# Mutating a minibinder against a ParE-like toxin

The target is a type II bacterial toxin-antitoxin system ParE-like toxin domain-containing protein from the Patescibacteria group.

Target sequence: MNNISFTLEAHKAVKKDLKKIYPKAAKEIVNKVIPHILENPSIGLPLVGILKGYSKIEFHYQGVSYRIVYNIDREMKIVFIIAVGSREKIYERLMRRIS

Starting binder sequence: MVISASLKLKDGSKIFLAIYVTDNGVELLAQIIDKNGNIYIADVEFKKEDVLSGKVEADFDDIEFYGDISEELKEEVKEIVKKFYKENKDKIKF

Here is the predicted structure of the unmutated complex.
Amino acid sequence: MNNISFTLEAHKAVKKDLKKIYPKAAKEIVNKVIPHILENPSIGLPLVGILKGYSKIEFHYQGVSYRIVYNIDREMKIVFIIAVGSREKIYERLMRRIS
Amino acid sequence: MVISASLKLKDGSKIFLAIYVTDNGVELLAQIIDKNGNIYIADVEFKKEDVLSGKVEADFDDIEFYGDISEELKEEVKEIVKKFYKENKDKIKF
């Protein structure tokens, strides 16, 4: 039995990230992908190097690959969404937001 | 699955290399930090069928670079990323 025990937080720019993608893809990310992360935050792939401590998950929608990058505070039970975007956008956004 | 390594360049820059394997393909990511703390990223993605067939060479021409990175460093990073992939491609499992 795994209740949704993690709360959701997001970088202030994530709302704008979601507005920049197709509305139906954004809806799937918000209503399906993010809740799956909250149920089991370990489903993402861990980032390494400078980005160590963050995880990423891919979401494909109508031929487009979207990335969601987040970190996990297991003590506070928080999943913190850092950035959402296409492959081309995600790393530039991430680097600006974690520095 | 993640395959990773790091190395240091003669100029003191450090490179972190990763191969990310998913159901749909492979992403190579390089993170470069120079001695001044400037960060650059190189990224390329391969489709699963291209990885399995061994036909990824043209995809390396599609490497995207993020940051104000010199053309000389771009070429050096490209060669490093190619070598890293070639050395590790046999470990890739889908």
């Amino acid at each position: 039995m795994n209740n949704i025990s993690f709360t959701l937080e997001a970088h202030k720019a994530v709302k704008k990230d979601l507005k920049k993608i197709y509305p139906k893809a954004a809806k799937e990310i918000v209503n399906k992908v993010i809740p799956h992360i909250l149920e089991n935050p370990s489903i993402g792939l861990p980032l390494v190097g400078i980005l160590k401590g963050y995880s990423k998950i891919e979401f494909h929608y109508q031929g487009v690959s979207y990335r969601i990058v987040y970190n996990i505070d297991r003590e506070m039970k928080i999943v913190f969404i850092i950035a959402v975007g296409s492959r081309e956008k995600i790393y530039e956004r991430l680097m600006r937001r974690i520095s | 699955m993640v395959i990773s390594a790091s190395l240091k360049l003669k100029d003191g820059s450090k490179i972190f290399l990763a191969i990310y394997v998913t159901d749909n393909g492979v992403e190579l990511l390089a993170q470069i930090i120079d001695k001044n703390g400037n960060i650059y990223i190189a990224d390329v993605e391969f489709k699963k069928e291209d990885v399995l067939s061994g036909k990824v060479e043209a995809d390396f021409d599609d490497i995207e670079f993020y940051g104000d990175i010199s053309e000389e460093l771009k070429e050096e990073v490209k060669e490093i990323v190619k070598k890293f992939y070639k050395e590790n491609k046999d470990k890739i499992k889908f």

Nothing here has been assayed: the structures and all effects on binding are model predictions.

## 1. F16L/Y20W

In the starting design, our first template, binder Phe16 rests on target Gly49 and Ile50. Binder Tyr20 lies against target Leu45, Leu47 and Lys56 and hydrogen-bonds to the Val48 backbone. Predicted affinity is far lower for the mutant, which cannot be placed reliably on the target. The indole may be too bulky, or the phenyl ring may be missed.

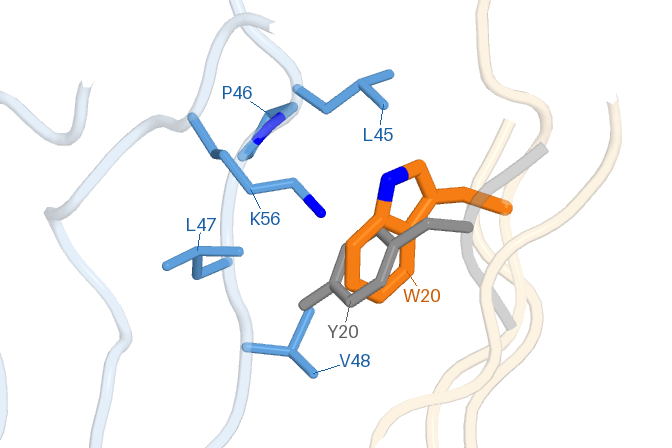
Y20W beside target Leu45 to Val48 and Lys56, with the old side chain gray, the new one orange and target residues blue. Dashes in these pictures mark polar contacts in a single prediction; the discussion ignores those that don't recur across predictions.

## 2. F16L/A18S

F16L again removes the ring over target Gly49 and Ile50, while A18S alters a residue that only grazes target Val48. The pair is predicted to be harmful. Leu16 meets Val48 instead, and binder Ser4 and Tyr20 lose target Val48 and Lys56, respectively. Leucine probably covers this loop less well, though the serine may share the blame.

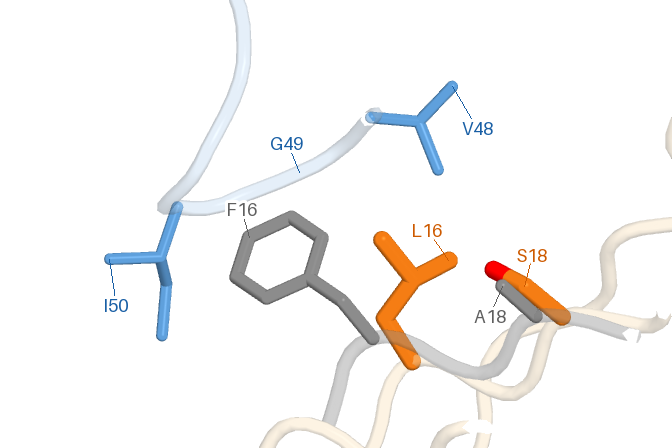
F16L/A18S beside target Val48, Gly49 and Ile50.

## 3. E27R/I39L

Binder Glu27 forms salt bridges with target Lys56 and Arg67 and a hydrogen bond with Tyr91; binder Ile39 touches target Ile50 and Met95. Predicted affinity falls sharply, and no dependable binding mode emerges. I suspect the charge reversal, which would set an arginine among positive side chains.

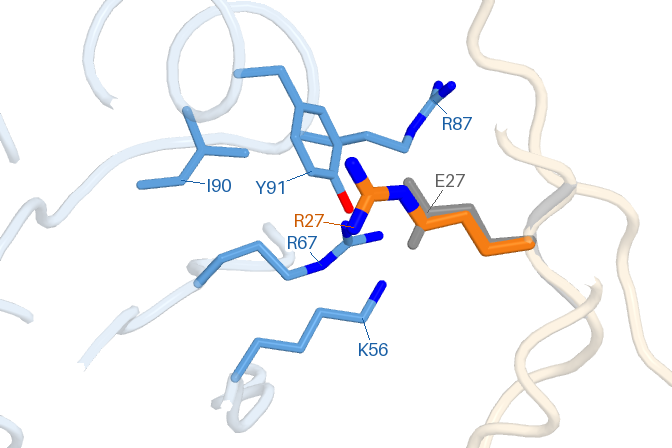
E27R, overlaid on the template's pose, with target Lys56, Arg67, Arg87, Ile90 and Tyr91.

## 4. F16G/D43N

Binder Phe16 covers target Gly49 and Ile50, and binder Asp43 pairs with target Arg87 while leaning on Tyr91. This mutant has lower predicted affinity. Gly16 makes no lasting contact, Asn43 keeps Tyr91 but gives up the salt bridge, and binder Ile39 leaves target Met95. Either the missing ring or the missing charge could account for the loss.

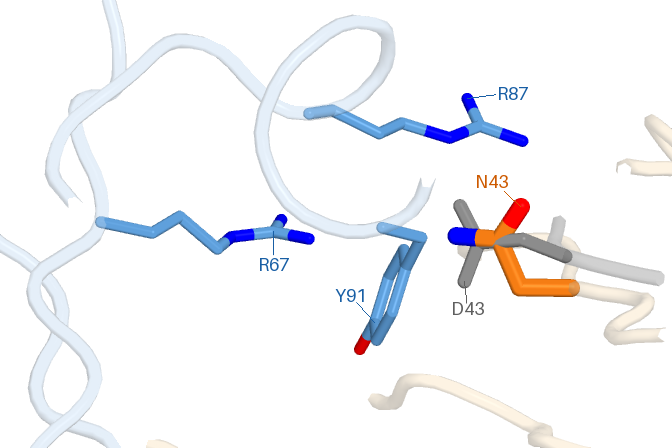
D43N with target Arg67, Arg87 and Tyr91.

## 5. N24R/E64I

Asn24, in a binder loop, touches and hydrogen-bonds to target His60. Binder Glu64 sits near another acid, target Glu88. Together the mutations are predicted to be helpful, and this mutant becomes the template.

Arg24 engages His60 as the asparagine did, while Ile64 settles against target Arg87 and Glu88. Binder Glu27 also no longer lies close to target Glu58. Trading charge repulsion for packing is a plausible explanation, although neither mutation is tested alone.

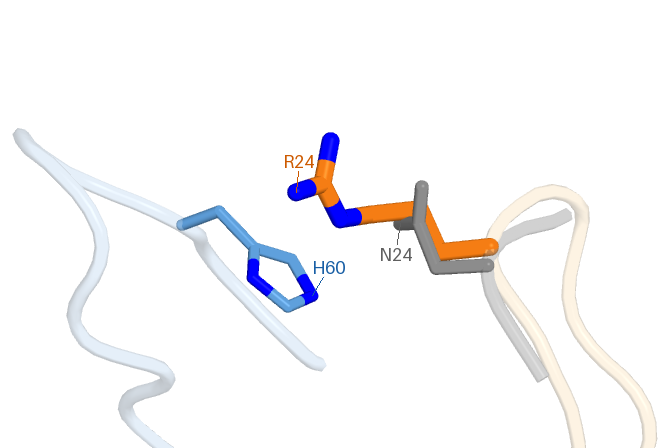
N24R beside target His60.

## 6. Q31E

Binder Gln31 hydrogen-bonds to the backbone of target Val48, Ile50 and Leu51. The mutation is predicted to be harmless, but offers no gain and is not kept. Glu31 lies along target Gly49 to Leu51, bonding only to the Ile50 backbone. A carboxylate accepts hydrogen bonds but cannot donate them as an amide does; the added contact with Gly49 may compensate.

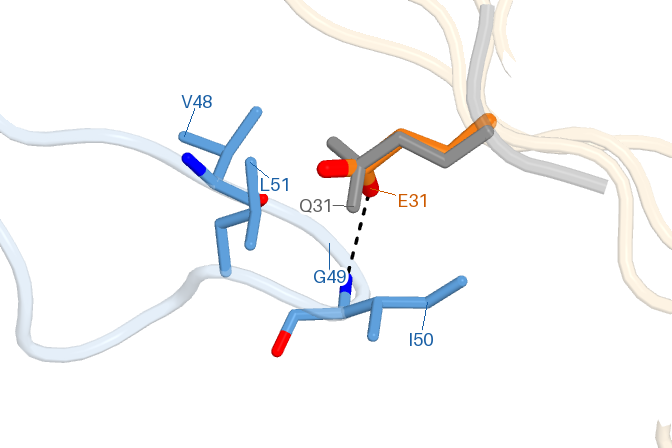
Q31E with target Val48 to Leu51.

## 7. Q31H/I33G

Both mutations face the same target loop, where binder Gln31 holds the backbone and binder Ile33 touches target Ile50. They are predicted to be very harmful, leaving the binder's placement uncertain. A rigid imidazole may not reproduce glutamine's hydrogen bonds, and glycine offers Ile50 no side chain to rest on.

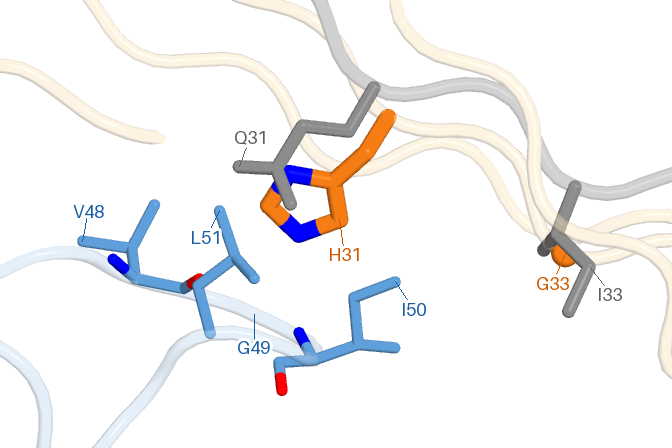
Q31H/I33G with target Val48 to Leu51.

## 8. S4M/A18Y

Binder Ser4 contacts target Val48, which binder Ala18 just brushes. Predicted affinity is lower. Met4 finds no stable partner, while Tyr18 meets Val48 and bonds to the target Gly49 backbone. Binder Phe16, Tyr20 and Glu27 lose their respective contacts with target Ile50, Lys56 and Arg67, suggesting that the added bulk displaces established interactions.

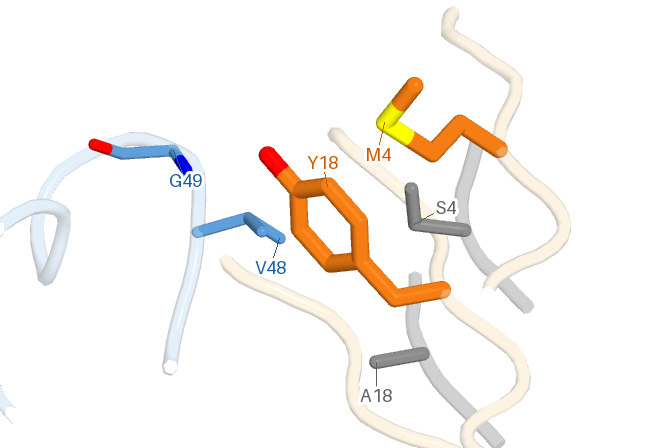
S4M/A18Y beside target Val48 and Gly49.

## 9. A18Y

Here binder Ala18, at the edge of target Val48, is mutated alone. That too is predicted to be harmful. Tyr18 reaches Val48 and binder Asp43 gains target Tyr91, but binder Ser4 loses Val48 and binder Phe16 lifts off target Gly49 and Ile50. The large ring seems to crowd out its neighbors.

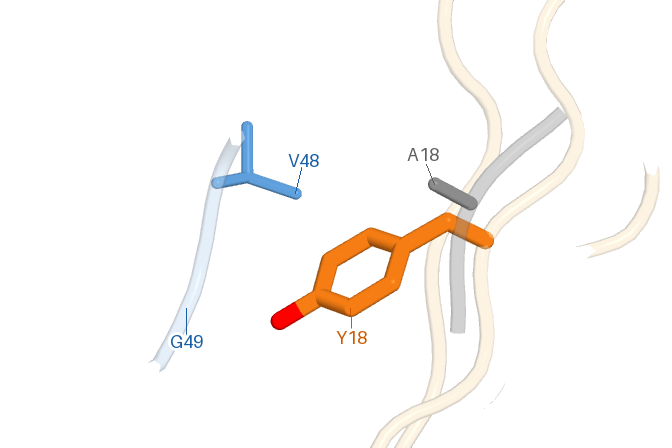
A18Y beside target Val48 and Gly49.

## 10. V2I/Y66F

Binder Val2 touches target Leu45. Binder Tyr66 rests on target Glu88 and hydrogen-bonds to the backbone of Arg87 and Glu88. Predicted affinity is higher, so both mutations enter the template.

Ile2 now contacts target Pro46, whose backbone gains a hydrogen bond from binder Tyr20. Phe66 spreads across target Glu88, Tyr91 and Glu92. Without a hydroxyl to satisfy, the ring may be freer to lie against the target helix, though V2I could also contribute.

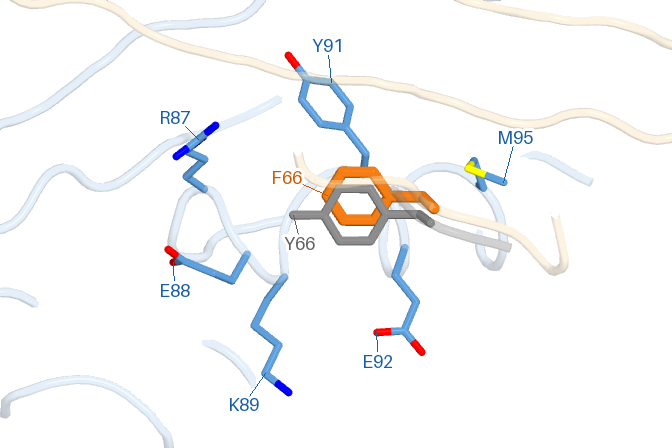
Y66F with target Arg87, Glu88, Lys89, Tyr91, Glu92 and Met95.

## 11. I39L

Binder Ile39 sits against target Ile50 and Met95. Leucine here is predicted to be helpful and is carried forward. It keeps the same partners, while binder Phe66 now reaches Met95 as well. Moving the side chain's branch point probably improves the hydrophobic fit. This also points to E27R as the trouble in mutant 3, although the template has since changed.

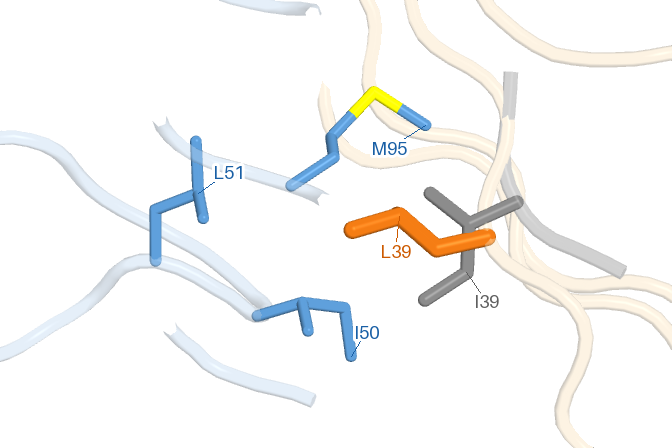
I39L with target Ile50, Leu51 and Met95.

## 12. I19L/Q31E/Y40K

Binder Ile19 has no persistent target contact, and binder Tyr40 only skims target Met95. Binder Gln31 still bonds to the backbone of target Val48, Ile50 and Leu51. With higher predicted affinity, the triple mutant becomes the template.

Glu31 keeps the bonds to Ile50 and Leu51, while Leu19 and Lys40 remain peripheral. Binder Ala18 closes onto Val48, and binder Tyr20 releases target Leu47 and the Val48 backbone. These contacts do not clearly explain the gain, and Q31E alone was neutral earlier.

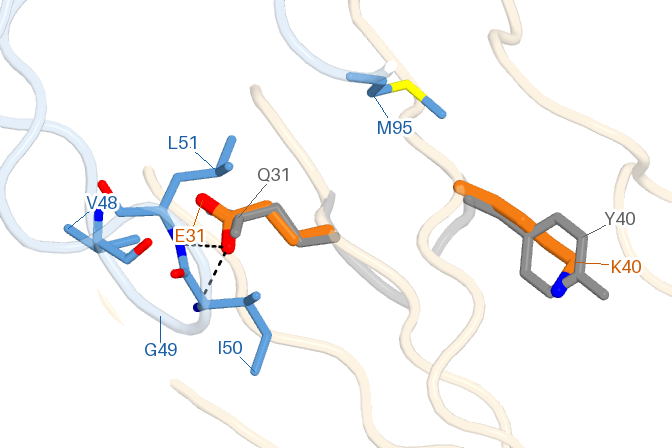
Q31E/Y40K with target Val48 to Leu51 and Met95.

## 13. A18E/L29V

Binder Ala18 now rests on target Val48, and binder Leu29 on target Tyr91. Predicted affinity is far lower with these mutations. Glu18 still touches Val48, but Val29 scarcely reaches target Tyr91 or Lys56. Pressing a charge against a nonpolar side chain and loosening the packing on Tyr91 could both be costly.

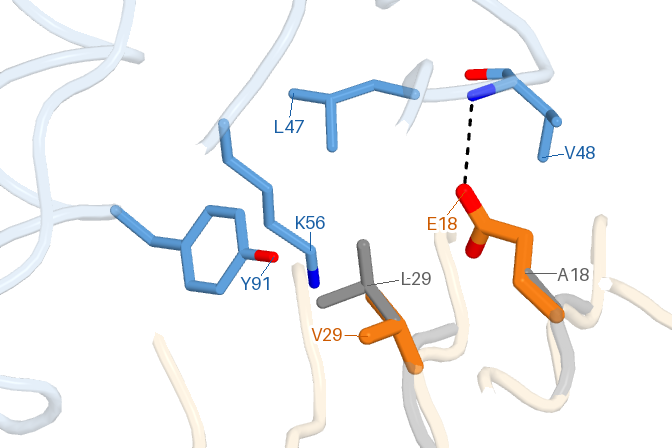
A18E/L29V with target Leu47, Val48, Lys56 and Tyr91.

## 14. E27G/L29V/I33L

Binder Glu27 ties together target Lys56, Arg67 and Tyr91, while binder Leu29 and Ile33 contact target Tyr91 and Ile50, respectively. The combination is predicted to be harmful. Val29 and Leu33 keep their partners but Gly27 has none, making the lost carboxylate the likeliest cause. L29V recurs here with a smaller penalty, hinting that A18E contributed to the previous drop.

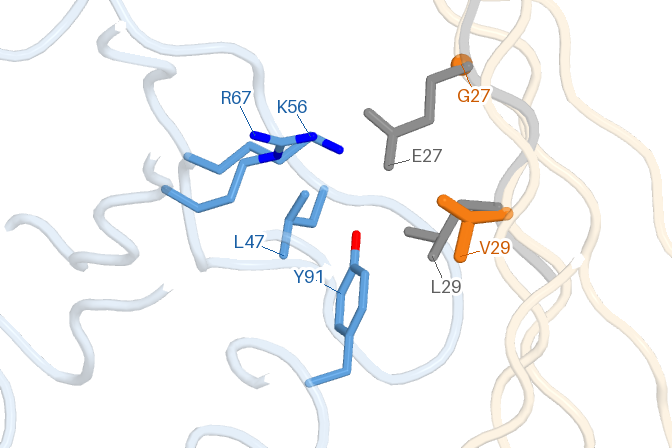
E27G/L29V with target Leu47, Lys56, Arg67 and Tyr91.

## 15. F16Y

This mutation adds a hydroxyl to the binder ring covering target Gly49 and Ile50. Predicted affinity is about the same, and the template stays. Tyr16 keeps those contacts, although binder Leu39 slips off target Met95. The ring appears to be what matters.

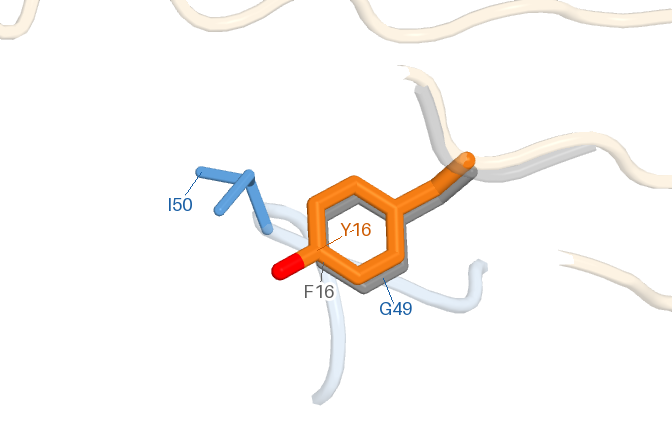
F16Y beside target Gly49 and Ile50.

## 16. F16Y/K86E

The same change over target Gly49 and Ile50 is joined by a charge reversal at Lys86, a binder helix residue with no regular target contact. The pair is predicted to be neutral and is not adopted. Tyr16 again covers the loop, and Glu86 presumably matters little because it stays out of the interface.

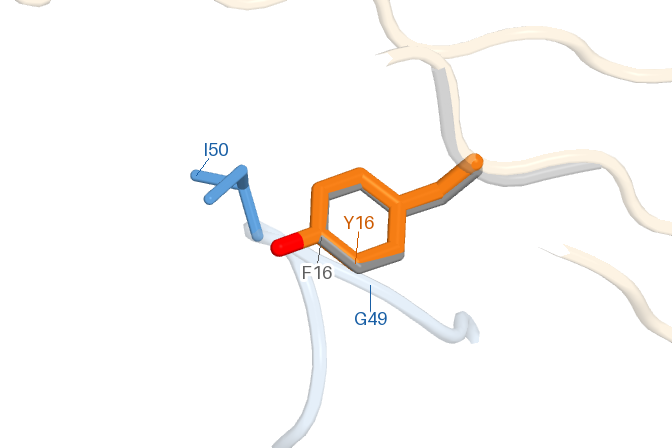
F16Y with target Gly49 and Ile50.

## The final design and what the target wants

Mutant 12 is the best overall. It carries V2I/I19L/N24R/Q31E/I39L/Y40K/E64I/Y66F, with a confidently modelled interface and far higher predicted affinity than the start.

Final binder sequence: MIISASLKLKDGSKIFLALYVTDRGVELLAEIIDKNGNLKIADVEFKKEDVLSGKVEADFDDIIFFGDISEELKEEVKEIVKKFYKENKDKIKF

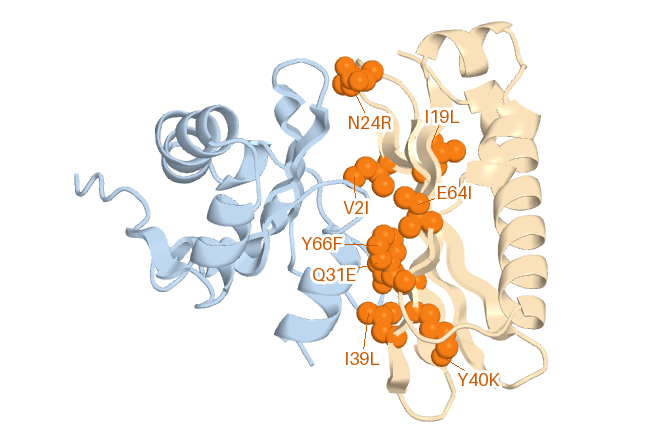
The final complex, with the target pale blue, the binder pale orange and side chains that differ from the start as orange spheres.

Along the target's Leu45 to Leu51 loop, the predictions favor a binder with an aromatic ring at 16, a small alanine at 18, tyrosine at 20 and aliphatic side chains at 2 and 33. Glutamine or glutamate at 31 supplies hydrogen bonds to the loop's backbone.

Opposite target Lys56, Arg67 and Arg87, they favor acids at binder positions 27 and 43; binder Glu45 joins this network but is never varied. Around target Glu88, Tyr91 and Met95, they favor nonpolar packing from binder Leu29, Leu39, Ile64 and Phe66, alongside the untested Ile41.

The predictions argue against bulk or charge at binder position 18, losing the ring at 16, removing or reversing the charge at 27, glycine at 33, and an acid at 64. Most of these lessons come from combined mutations, so the firmest are those tested alone: leucine is preferred at 39, and tyrosine is tolerated at 16 but disfavored at 18.